Student: The target is an RNA-binding protein from Ruminococcus sp.: MKTAVNVSKGLIVRATAGRESGRLFVITETENQYCMIADGKSRKLSSPKRKNPRHLQFTEKCVDLNNMTDRKLKKILSQYSEELT

The starting design is a 67-residue minibinder: NGEEKRKLKKFKKVLSEFIKGMGFTVLSVSPFEKDTGVASARSKTETMTAWYDIEDDTVYYAIEPIQ

Folding the sequences together gives this model.
Amino acid sequence: MKTAVNVSKGLIVRATAGRESGRLFVITETENQYCMIADGKSRKLSSPKRKNPRHLQFTEKCVDLNNMTDRKLKKILSQYSEELT
Amino acid sequence: NGEEKRKLKKFKKVLSEFIKGMGFTVLSVSPFEKDTGVASARSKTETMTAWYDIEDDTVYYAIEPIQ
């Protein structure tokens, strides 16, 4: 096997393909061989997007999703994005 | 058939080696779709779901605490 990728709930990921390429999300759930992702903005926690993990770049940063809201999530991802610059 | 048996053997090999290397006990490994194998595993404190995609030669895994 070439590599192993942690896709656990709470991990911050970056989309690498499609309209959302370059944007940050959090994994809200893992289902079969897909990740559910949300950013509290275009992909709200109540309506996450199903994404093939091969179209994601994974980080080691994990967010606690307990009592999470779309507003908090937007803020967390925005702050993390600034740290990468 | 022979192709399906060969794939399952590979799924079992790759996923079992990965899971055991992570310190987990393999509970099951099965085919899921044409080119993917799925496994479940457990340690004393956590569960793992993992899948292996032959086409990109990658294991994806998720770990959750056992309550």

Where do they meet?

Tutor: The binder's fourth strand pairs with the target's N-terminal strand, with binder V59 and Y61 hydrogen-bonding to the backbone of target T3, V5 and V7. Binder W51 and Y60 cover nearby side chains, and binder D53 and D56 form salt bridges with target R54. All structures and binding effects here are computed, not measured.

Student: True or false: the S16T+D35N variant binds less tightly than the starting design.

Tutor: False; predicted binding is roughly equal. Neither the helix position, 16, nor the loop position, 35, keeps contact with the target before or after. The start remains the running best.

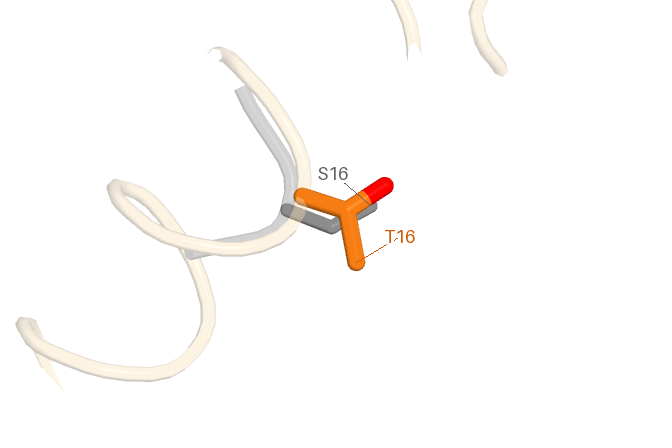
S16T, with the old side chain gray and the new one orange; target residues, blue in close-ups, are too distant to appear. Throughout, dashed lines are the polar contacts of just the one model drawn; the text goes by what most predictions agree on, which may be fewer bonds.

Student: Does F32L+D53E+A62T lose affinity?

Tutor: Yes, the predicted loss is large. Binder F32 lay against target Q33, D53 paired with target R54, and A62 touched target V7 and T30. The variant cannot be placed reliably, and no single mutation can be blamed.

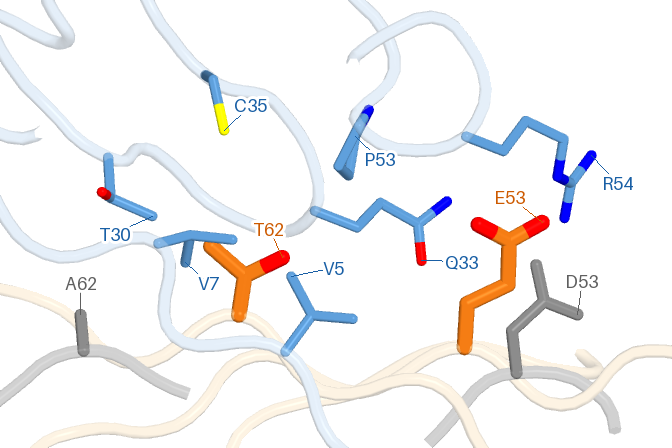
A62T and D53E overlaid on the earlier pose, near target V7, T30 and R54.

Student: Choose one label for Y61K+I63L: beneficial, detrimental, or neutral.

Tutor: Strongly beneficial in the prediction, making this the running best. On strand 4, K61 keeps the backbone pairing and trades tyrosine's packing for a hydrogen bond to target N6, while position 63 loses its bond to target S8. Binder F32 and E33 gain contact with target Y34. Neither mutation can be credited alone.

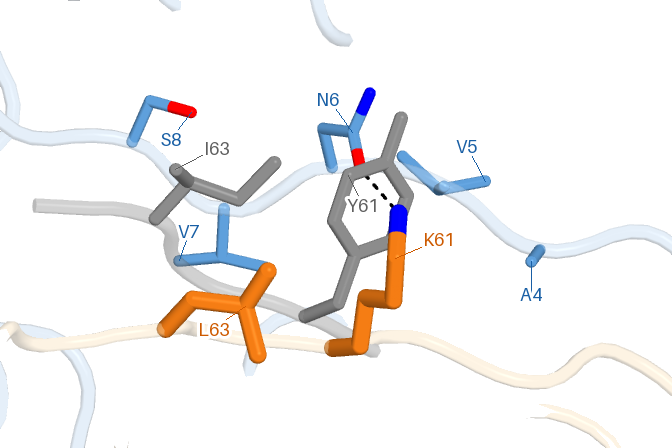
Y61K and I63L beside target A4 through S8.

Student: Would you expect E33L+Y60L to loosen the binder's hold?

Tutor: Yes, the modelled hold loosens greatly, leaving no dependable arrangement. Binder E33 hydrogen-bonded to target Y34, and Y60 nestled among target V5, V7, P53, R54 and F58. Leucine can supply neither that bond nor a broad ring, so either loss may matter.

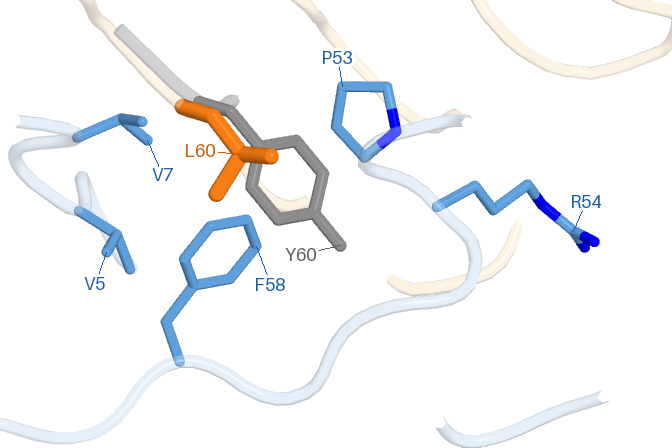
Y60L among target V5, V7, P53, R54 and F58.

Student: Where does V38L+D53E stand relative to the running best?

Tutor: Far behind in predicted binding, with its placement uncertain. V38, on strand 2, touched target Q33, and D53, on strand 3, paired with target R54. Both mutations keep the chemistry but add length, suggesting that fit matters at one or both sites.

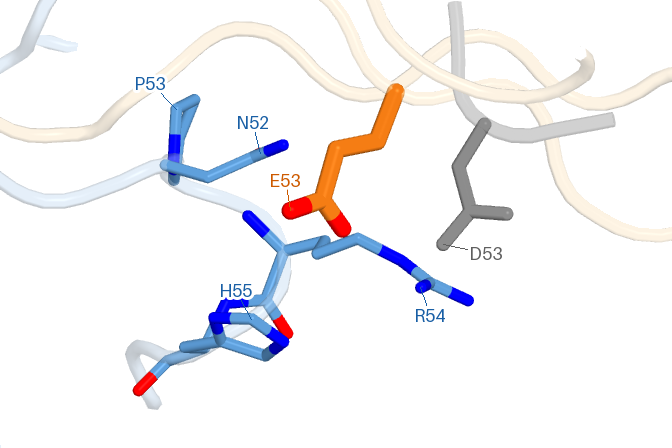
D53E overlaid on the earlier pose, beside target N52 through H55.

Student: Does D53N+Y60D show enhanced affinity?

Tutor: No, predicted affinity is greatly diminished, and no clear binding mode emerges. N53 lacks the charge that attracted target R54, while D60 puts a carboxylate where a ring covered a largely nonpolar patch. Either could be costly.

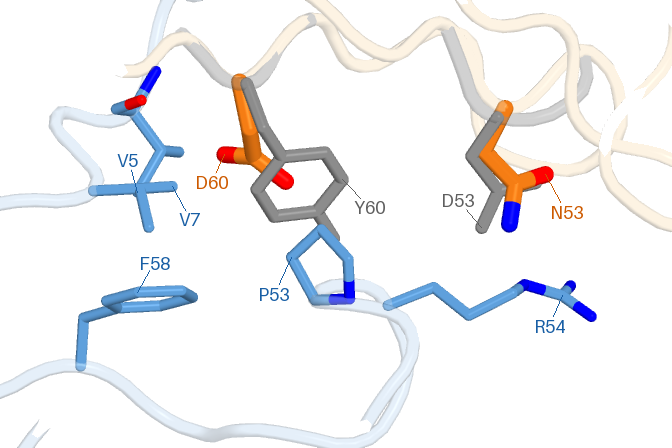
Y60D and D53N overlaid on the earlier pose, near target V5, V7 and R54.

Student: True or false: K61H+A62I binds less tightly than the running best.

Tutor: True, it is predicted to bind far less tightly. H61 keeps the strand pairing but rests against target N6 instead of hydrogen-bonding to it. I62 reaches target T30 as well as V7, while binder W51 loses target V7. Crowding is a possible cause.

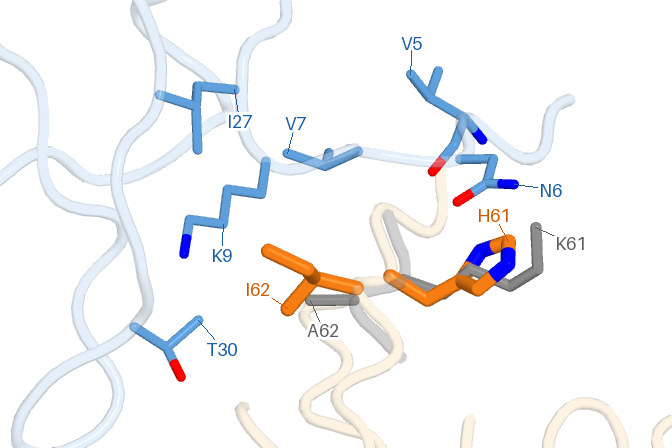
K61H and A62I near target N6, V7 and T30.

Student: Does D53L alone lose affinity?

Tutor: Yes, computed affinity falls sharply, and the complex becomes uncertain. Leucine is similar in shape to aspartate but cannot form a salt bridge, which suggests that target R54 needs a charged partner here.

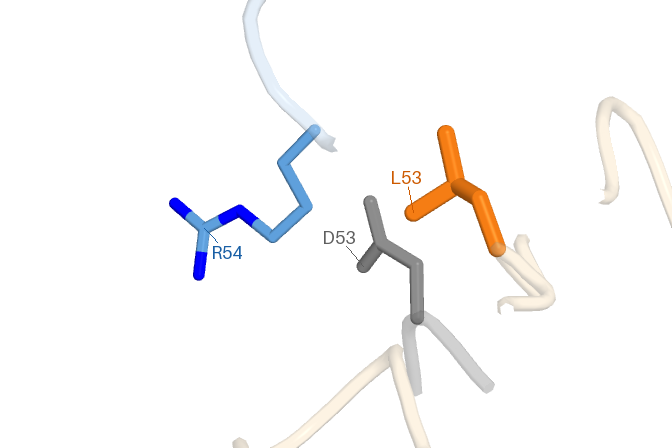
D53L beside target R54.

Student: Is A62K beneficial, detrimental, or neutral?

Tutor: Highly detrimental in the prediction, with no trustworthy placement. The alanine's methyl group sat against target V7, a spot that probably cannot accommodate a long, charged lysine.

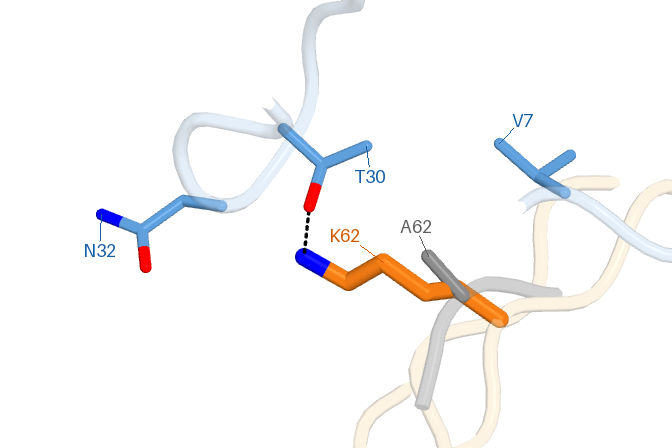
A62K near target V7, T30 and N32.

Student: Would you expect F32H+Y60F+K61T to loosen the hold?

Tutor: Yes, the modelled hold loosens. H32 gains a hydrogen bond to the backbone of target Q33 but leaves target N52. F60, lacking the hydroxyl, keeps its patch except for target V7, and T61 still bonds to target N6. Their effects cannot be separated.

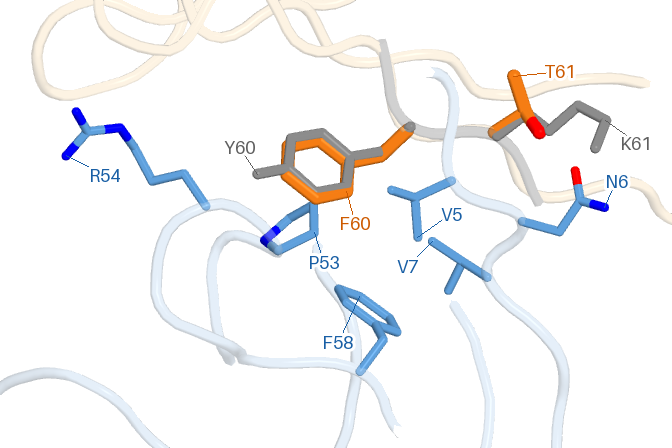
Y60F and K61T near target V5, N6, V7 and F58.

Student: Where does E33F stand against the running best?

Tutor: Far behind in predicted binding, without a settled position on the target. The strand 1 glutamate both touched and hydrogen-bonded to target Y34. A nonpolar ring apparently cannot replace it.

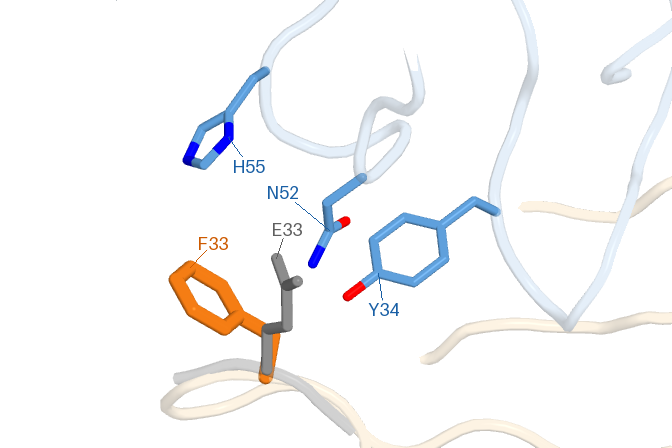
E33F overlaid on the earlier pose, near target Y34, N52 and H55.

Student: Does L63W enhance affinity?

Tutor: No, predicted affinity is diminished. L63 had no lasting target contact, and the bulkier tryptophan only grazes target N6. The contacts do not explain the drop.

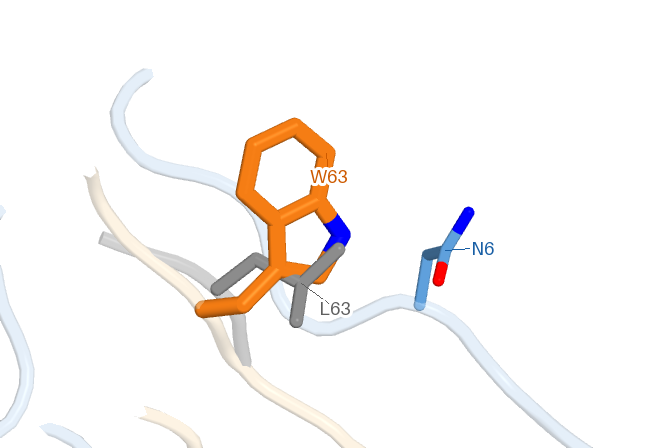
L63W beside target N6.

Student: True or false: F32L alone binds less tightly than the running best.

Tutor: False; it is predicted to bind more tightly and becomes the running best. On strand 1, leucine keeps target Y34 but gives up target Q33 and N52. Binder T36 now lies against target N52, and binder W51 against target Y34, so the smaller side chain may let its neighbours settle closer.

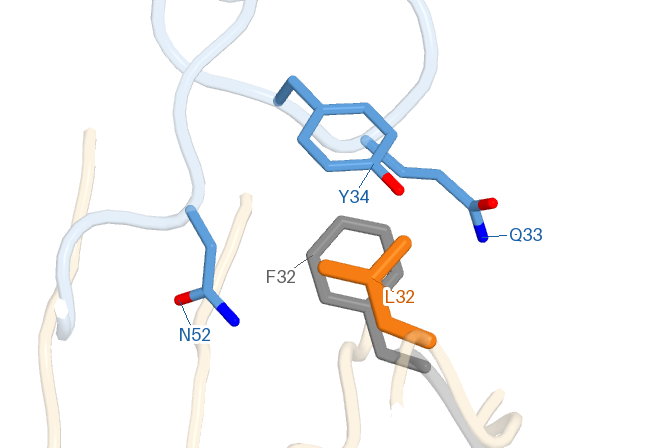
F32L near target Q33, Y34 and N52.

Student: Does L32K+D56P lose affinity?

Tutor: Yes, a large loss is predicted, and the binding geometry is unresolved. Lysine brings charge where leucine met target Y34, and proline removes an acid from a loop that brushed target R54, possibly distorting it too. Either might be responsible.

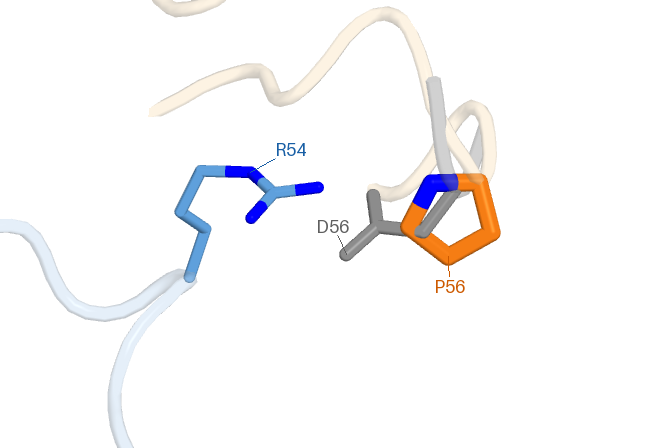
D56P overlaid on the earlier pose, beside target R54.

Student: Which label fits S40E: beneficial, detrimental, or neutral?

Tutor: Neutral, as computed, so it is not kept. The strand 2 serine had no stable target contact, and glutamate only skims target Q33. Binder E33 regains a hydrogen bond to target Y34 without evident benefit.

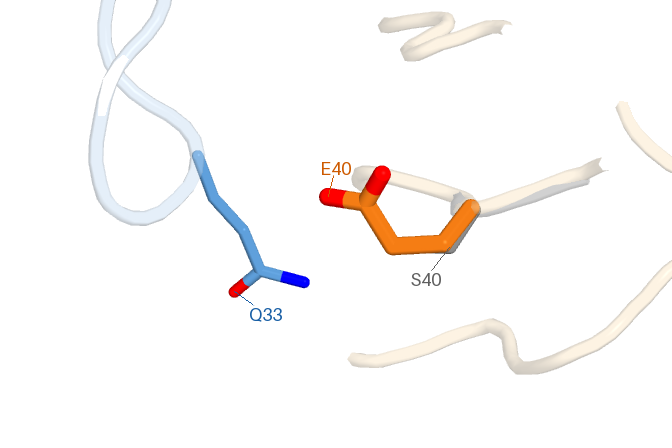
S40E beside target Q33.

Student: Would you expect K61Y to loosen the hold?

Tutor: No, the predicted hold is about the same, and the running best stays. Packing along target A4, V5 and N6 replaces lysine's hydrogen bond to N6, with the backbone pairing intact. The earlier gain from Y61K+I63L may therefore owe more to L63, although the background differs and its contacts offer no reason.

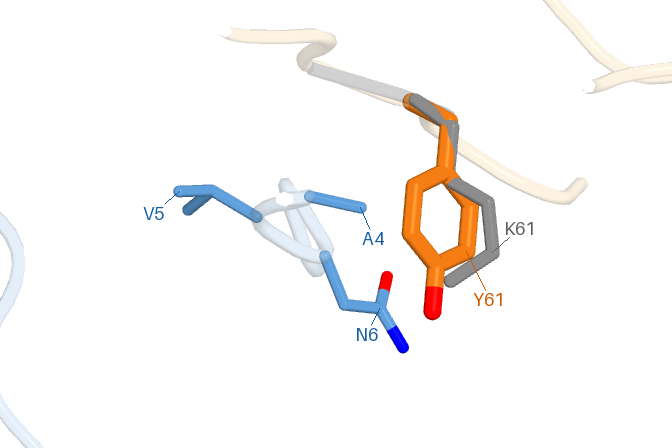
K61Y beside target A4, V5 and N6.

Student: Where does L32F+T36I+K61Y stand?

Tutor: Behind the running best in modelled binding. On strand 2, I36 loses threonine's hydrogen bond to target N52 and leans on target R54. F32 returns to target Q33 and N52, undoing a favorable mutation. Both are likelier causes than K61Y, which is neutral alone.

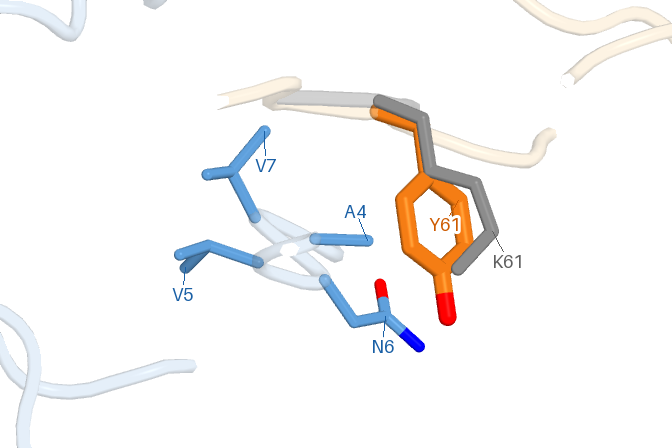
K61Y beside target A4 through V7.

Student: Does S40E+T58V+K61Y show enhanced affinity?

Tutor: Yes, predicted affinity is enhanced, and this becomes the running best. On strand 4, T58 hardly reached target V5, whereas valine sits against target T3. Binder V14 and F18 also gain target M1. The other two mutations are neutral individually, which points toward the nonpolar, strand-favoring valine, though a combined effect is possible.

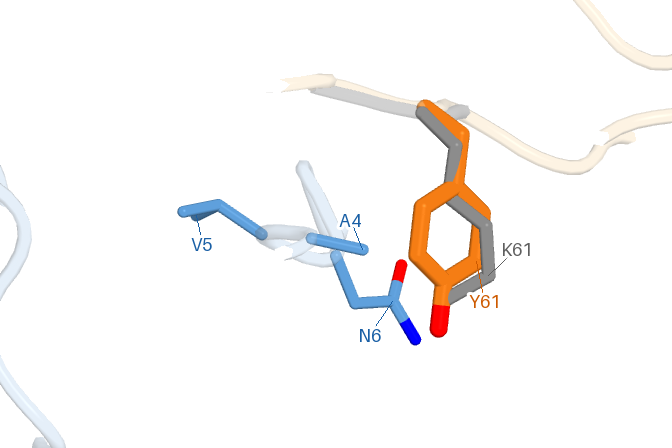
K61Y alongside target A4, V5 and N6.

Student: True or false: W51K+V59N binds less tightly than the running best.

Tutor: True, far less tightly by prediction, with no reliable complex. W51, on strand 3, spanned target T30, Q33, Y34 and P53, while V59 met target M1 and A4. Polar replacements probably sacrifice that packing, but their shares are unknown.

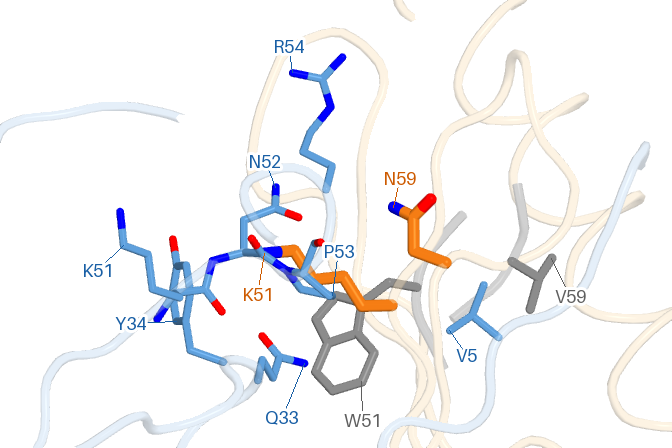
V59N and W51K overlaid on the earlier pose, near target V5, Q33, Y34 and P53.

Student: Which design is best overall?

Tutor: The one carrying F32L+S40E+T58V+I63L, which is predicted to bind far better than the start: NGEEKRKLKKFKKVLSEFIKGMGFTVLSVSPLEKDTGVAEARSKTETMTAWYDIEDDVVYYALEPIQ

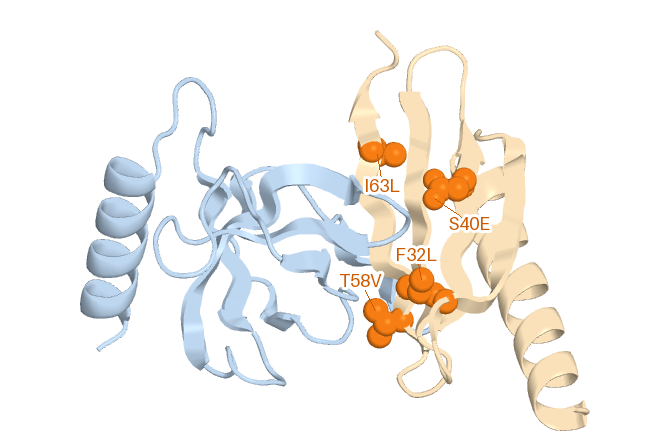
The final complex, with the target pale blue, the binder pale orange, and side chains that differ from the start as orange spheres.

Student: What does this target want from a binder?

Tutor: The predictions favor a strand that pairs with the target's N-terminal strand through binder positions 59 and 61, with either tyrosine or lysine at 61. Along it they favor valines at 58 and 59, a small residue at 62, and Y60 over the patch around target V5, V7 and P53. Beside that strand, they favor acidic D53 facing target R54, and compact, nonpolar L32, hydrogen-bonding E33 and T36, and broad W51 around target Y34 and N52. The evidence for binder positions 36, 51, 58, 59 and 60 comes only from combined mutations.

On the binder, the predictions argue against hydrophobic replacements for E33 or D53, lysine at 62 and tryptophan at 63. Less certainly, they disfavor lengthening D53, enlarging A62 at all, removing the ring at 60, or putting strongly polar residues at 32, 51 or 59.